# Mutating a minibinder against a DUF2316 protein

A phenylalanine sits in a loop near the C-terminus of the target, a DUF2316 family protein from an uncultured Methanobrevibacter species. This loop, a second loop in mid-chain and the N-terminus make up most of the site facing a 94-residue minibinder. Every structure and binding outcome here is computed rather than measured.

Target: MLTQQQIEKTKNELEENFKKTNLTIDGIADELKCSPEYLKRVFNLNSLRIEDPWILRNFLIDYLTQNNTEISPFTALVGNCEDYIFLDSTYINKGEIIE

Starting binder: NNRKYKVAGLDVWVNGNGDFILMILLKRNGKPVAVVYFLAKDEDDLTEAEFLHIVNKSGKKLTEKEKDDLIENGREAVEEYADELKELIEEALQ

Computed backbone of the complex, before any changes:
């Protein structure tokens, strides 16, 4: 469960890490197999699936880590997604967004 | 009875639009079968919640009839557990 405060903070954390990538929305959307318009919904935590922010989070962490860039920590999307029964961890781990 | 599945868990996520995603975990014979997801716009009338999607937890392919039954059981659960879901919503809004 994410509270209203956690939603707003998570939006900021996603945006902050995105800025560190120097990638474009179009470039990330291509990697995640979704439209740029849908990816903007994911950044606003207005996606159809609660898993989609986890997919974006994982992409940002992996990209920044591979480029030796310090990650702005996430405070709500934390821990192992396999431990939360309400998340589809198989879908998250595939790393592609189905809109 | 018509209720083949039991409600084994409830959760709520407030999305970035301020709407409520209601999550209903259903079990049969003590084993998870699915999570059913509904979108509610008003915590005071959850019976108007719209079906979003379903996640299969059973490890088997679900037939279309089984999916329809799970969705119906999910709708019944939203009504039956409306007070509990409203409590979760109120906690999430803090």

All mutations are in the binder. Each mutant is compared with its parent, the best design so far.

## Mutant 1: L52S

L52, on strand 4, only grazes the target's L48. What is the effect of L52S on affinity?

Result: Predicted affinity falls sharply, and the parent stays. Serine makes no steady contact. The binder's D11 loses its hydrogen bond to the target's Y84, while its N15 gains contact with the target's N46. Leucine contributes so little directly that it may instead support the binder's fold.

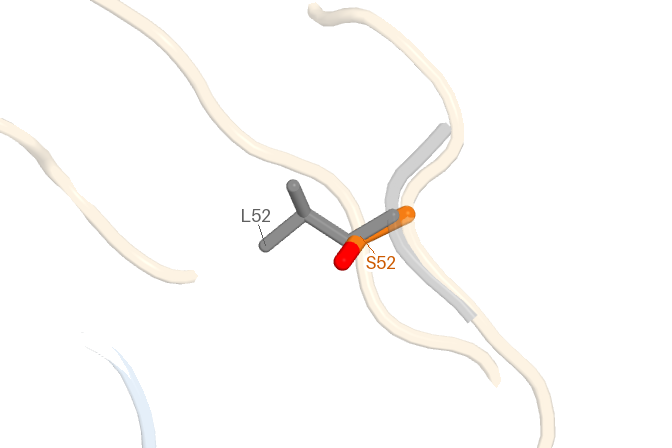
L52S, with the old binder laid onto the new pose, shows the old side chain in gray and the new in orange, while target residues, blue in these close-ups, are too distant to appear. In every panel, a dashed line is a polar contact in that particular model; the text goes by what most predictions agree on, which may be fewer bonds.

## Mutant 2: H53Q

H53, on strand 4, rests against the target's R49. Does H53Q reduce the binder's hold?

Result: Yes, the predicted hold is far weaker, and histidine stays. Glutamine merely brushes the target's R49 and E51, and the binder's D11 again loses its bond to Y84. A small amide probably offers arginine less stacking surface than a ring does.

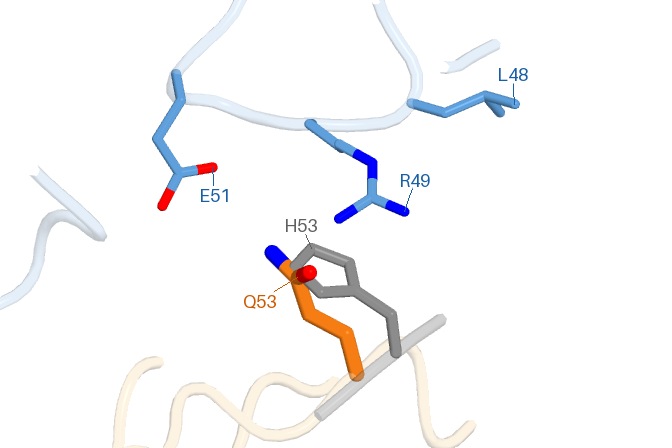
H53Q beside the target's L48, R49 and E51.

## Mutant 3: D11K

D11, on strand 1, packs against the target's M1 and F86 and hydrogen-bonds to the M1 backbone and Y84. If D11K were made, would binding suffer?

Result: Yes, predicted binding suffers badly, so aspartate stays. The mutant cannot be placed reliably on the target, leaving its contacts unknown. Lysine's side chain cannot accept hydrogen bonds, and its charge may be unwelcome near the target's N-terminus.

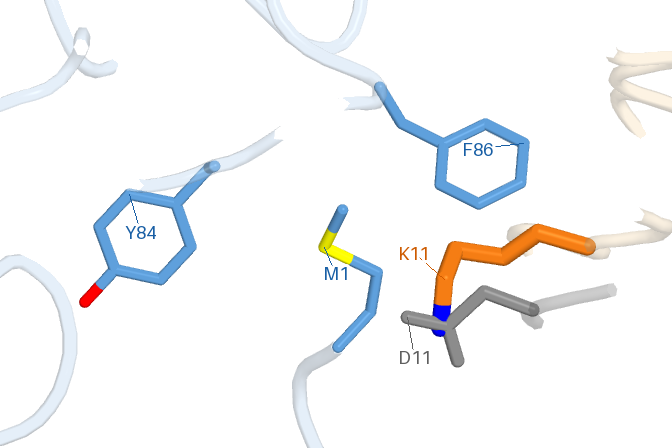
D11K with the target's M1, Y84 and F86.

## Mutant 4: L25K

L25, on strand 2, lies against the target's I85 and F86. Is complex formation favoured or disfavoured by L25K?

Result: Disfavoured in the prediction, so leucine stays. Lysine keeps only F86. The binder's K57 lets go of I85 and its D11 loses the Y84 bond, although its G16 gains a hydrogen bond to the target's K11. A charged tip probably suits this hydrophobic patch poorly.

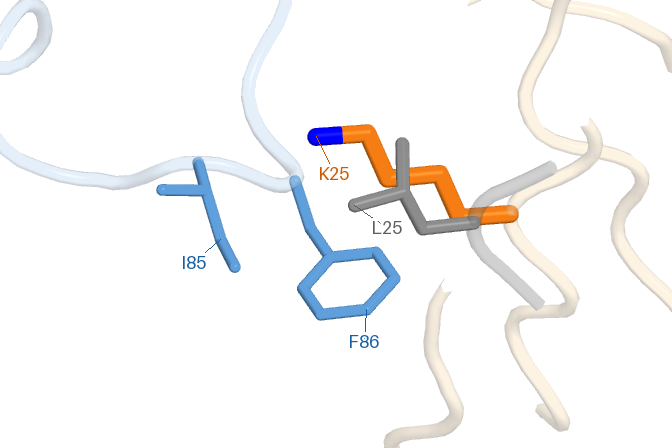
L25K beside the target's I85 and F86.

## Mutant 5: Y37R

Y37, on strand 3, packs against the target's I50 and hydrogen-bonds to the backbone of its F86. Would Y37R disrupt binding?

Result: No, it enhances predicted binding, and this mutant becomes the parent. Arginine preserves both contacts and adds a salt bridge to the target's E51, the likely source of the gain.

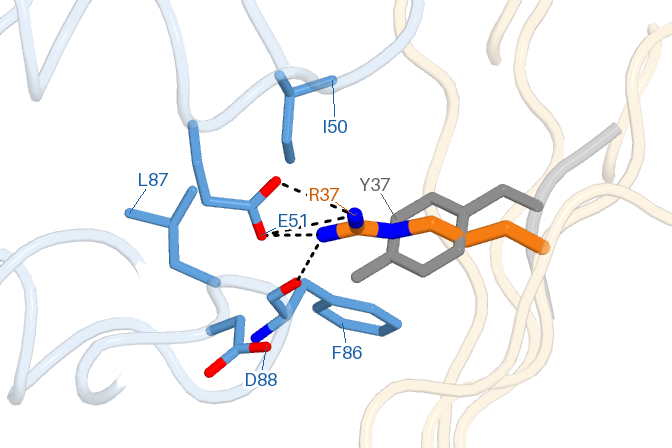
Y37R among the target's I50, E51, F86, L87 and D88.

## Mutant 6: E91P and A92G

On the binder's helix, E91 skims the target's M1 and T3, while A92 packs against M1 and shares a backbone hydrogen bond with the target's Q4. What is the effect of E91P with A92G on affinity?

Result: There is no discernible predicted effect, and neither mutation is kept. Both positions lose steady contact with the target, suggesting that the helix end contributes little.

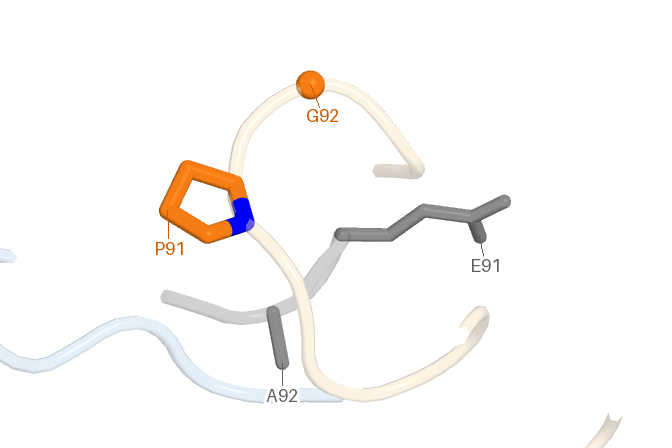
E91P and A92G, with the old binder laid onto the new pose and no target residue near enough to draw.

## Mutant 7: K31E

K31, on strand 3, has no lasting contact with the target. Does K31E loosen the binder's hold?

Result: No, the predicted hold is essentially unaffected, and the parent stays. Glutamate also finds no partner, so the charge reversal probably lies too far away to matter.

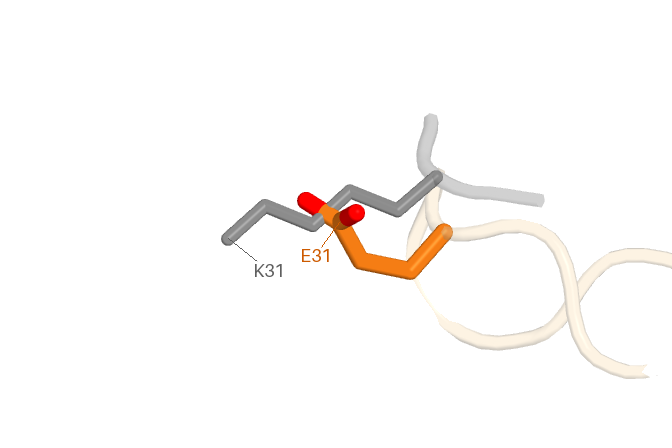
K31E, with no target residue within drawing range.

## Mutant 8: E91N

E91, near the helix end, lightly touches the target's M1 and T3. If E91N were made alone, would binding suffer?

Result: No, predicted binding holds steady, and the parent stays. Asparagine just grazes T3. With proline also tolerated, this position seems to need no particular chemistry.

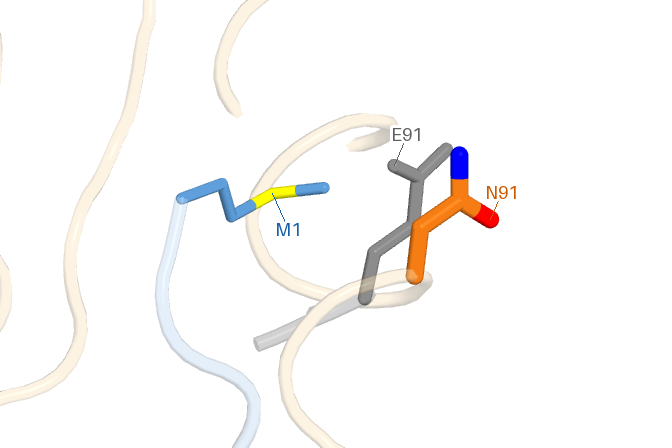
E91N near the target's M1.

## Mutant 9: G9E and M23E

G9, on strand 1, scarcely reaches the target's F86, while M23, on strand 2, packs against its I50 and F86. Is complex formation favoured or disfavoured by G9E with M23E?

Result: Favoured in the prediction, and both mutations enter the parent. Both glutamates pack against F86, presumably through their methylene groups. Position 23 gives up I50, and the binder's L25 and K57 stop packing against I85. Fuller enclosure of F86 may outweigh these losses, but neither mutation can be credited alone.

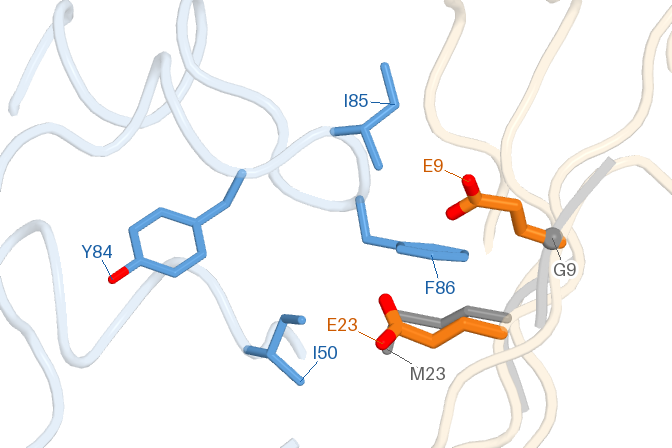
G9E and M23E with the target's I50, Y84, I85 and F86.

## Mutant 10: L25T

In this parent, L25 packs against the target's F86 alone. Would L25T disrupt binding?

Result: Yes, predicted binding is severely disrupted, so leucine stays. Threonine hardly reaches F86. The binder's D11 loses its hydrogen bond to the target's M1, which the binder's W13 now touches. The shorter, more polar side chain probably leaves the ring poorly covered.

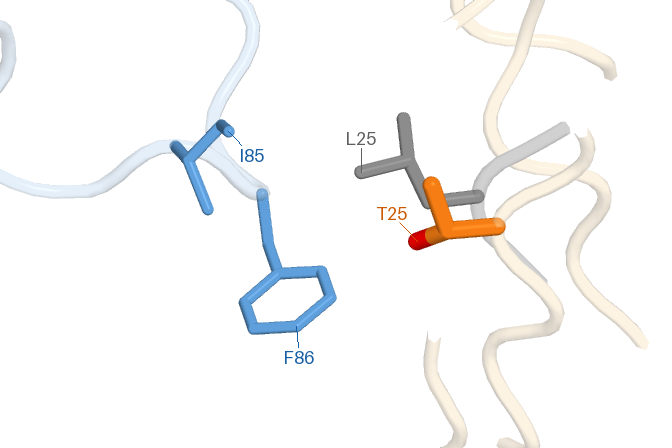
L25T beside the target's I85 and F86.

## Mutant 11: D11I

D11 now hydrogen-bonds to the backbone of the target's M1 and packs against M1 and F86. What is the effect of D11I on affinity?

Result: Predicted affinity decreases, and aspartate stays. Isoleucine keeps F86 but loses M1 entirely. Together with the lysine mutant, this suggests that the position needs a hydrogen-bond acceptor.

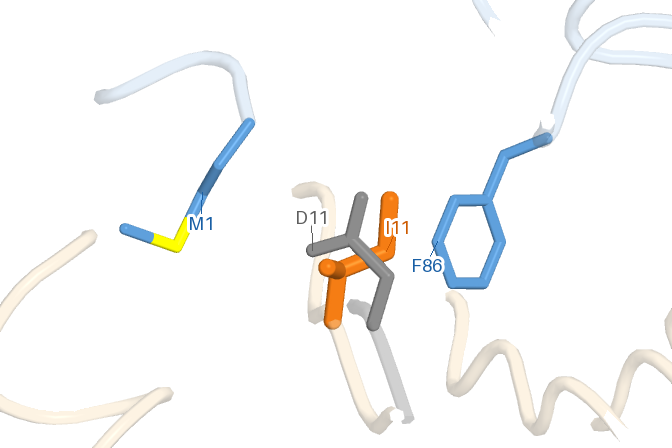
D11I with the target's M1 and F86.

## Mutant 12: L25V

L25 still rests against the target's F86. Does L25V reduce the binder's hold?

Result: Yes, the predicted hold drops steeply, and leucine stays. Valine also packs against F86, so the contacts do not explain the loss. Since valine and threonine are both short and beta-branched, and lysine is charged, the position probably needs leucine's reach as well as its hydrophobicity.

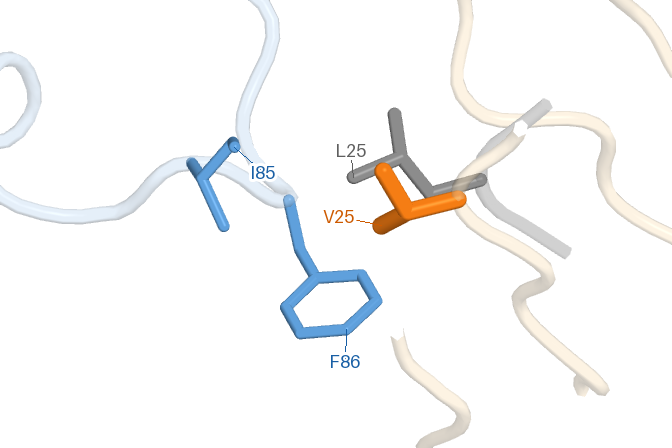
L25V beside the target's I85 and F86.

## Mutant 13: H53R

H53 lies against the target's R49. If H53R were made, would binding suffer?

Result: No, predicted binding improves, making this the new parent. Arginine packs against R49 despite their like charges, and the binder's L25 regains the target's I85. The binder's N15 and G16 lose hydrogen bonds to the target's N46 and L45, respectively. Guanidinium groups can stack, so a broad, flat group may be what arginine and histidine supply better than glutamine.

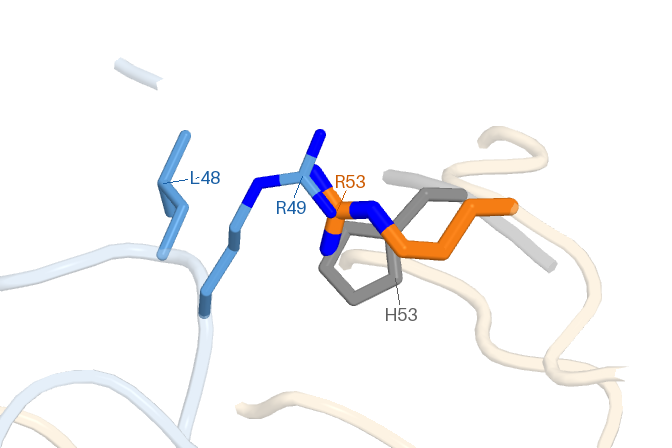
H53R beside the target's L48 and R49.

## Mutant 14: F20I

F20, on strand 2, makes no steady contact with the target. Is complex formation favoured or disfavoured by F20I?

Result: Favoured in the prediction, and the mutation joins the parent. Isoleucine makes no steady contact either. However, the binder's N15 now hydrogen-bonds to the backbone of the target's N46 and S47, and its G16 recovers the backbone bond to L45. The effect is probably indirect, with isoleucine helping to position the neighbouring turn.

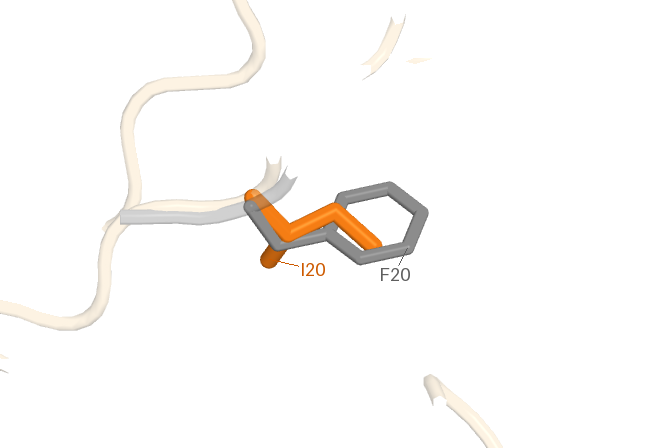
F20I, with no target residue close enough to show.

## Mutant 15: I21M

I21, on strand 2, packs against the target's L48. Would I21M disrupt binding?

Result: Yes, predicted binding weakens, so isoleucine stays. Methionine keeps L48, and the binder's G16 even gains a hydrogen bond to the target's N46. The contacts do not account for the decline, though the stiffer isoleucine may brace the strand better.

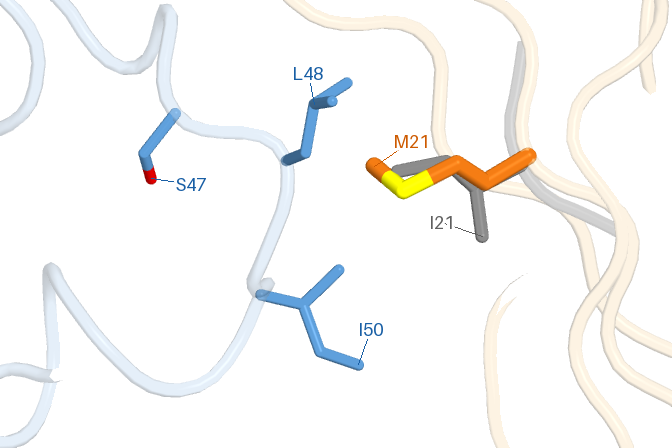
I21M near the target's S47, L48 and I50.

## Mutant 16: E9I

E9, on strand 1, packs against the target's F86. What is the effect of E9I on affinity?

Result: Predicted affinity decreases greatly, and glutamate stays. Isoleucine also packs against F86, leaving the cause unclear. Glutamate's charge or unbranched stem may matter, since added hydrophobicity is no substitute here.

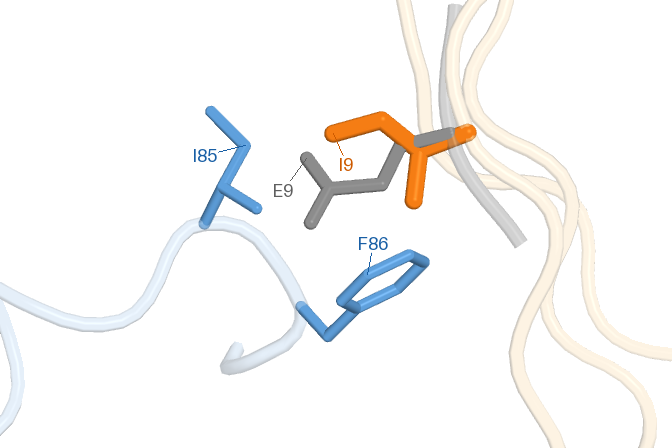
E9I beside the target's I85 and F86.

## Mutant 17: D19N

D19, on strand 2, rests against the target's L48. Does D19N loosen the binder's hold?

Result: No, the predicted hold is about the same, and the parent stays. Asparagine keeps L48, and the binder's G16 adds a hydrogen bond to the target's N46. The two side chains are similar in shape, so charge seems unimportant here.

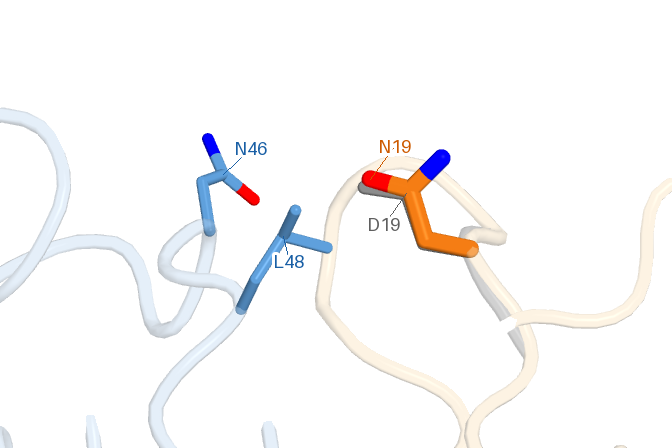
D19N near the target's N46 and L48.

## What the predictions favour

The best design is mutant 14, carrying G9E, F20I, M23E, Y37R and H53R. It is predicted to bind far better than the starting design, with a confidently modelled interface.

Best binder: NNRKYKVAELDVWVNGNGDIILEILLKRNGKPVAVVRFLAKDEDDLTEAEFLRIVNKSGKKLTEKEKDDLIENGREAVEEYADELKELIEEALQ

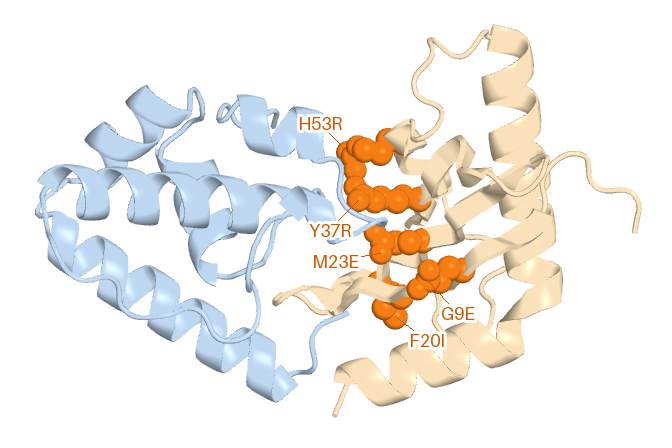
The final complex, with the target pale blue, the binder pale orange and side chains that differ from the start as orange spheres.

The predictions favour surrounding the target's F86 with the binder's E9, D11, E23, L25 and V35. Position 25 wants leucine's nonpolar reach, position 11 an acceptor for the target's M1 backbone, and position 9 glutamate over isoleucine.

Along the target's middle loop, they favour arginine at binder position 37 to pair with E51, arginine at 53 to lie against R49, and isoleucine at 21 against L48. Isoleucine at 20 appears to help the binder's N15 and G16 bond to that loop's backbone. The binder's W13 and K57 also contact the target but are untested, while positions 19, 31, 91 and 92 tolerate the changes tried.

The changes to avoid are short or charged side chains at binder position 25, lysine or isoleucine at 11, glutamine at 53, methionine at 21, and serine at 52, even though that position hardly meets the target.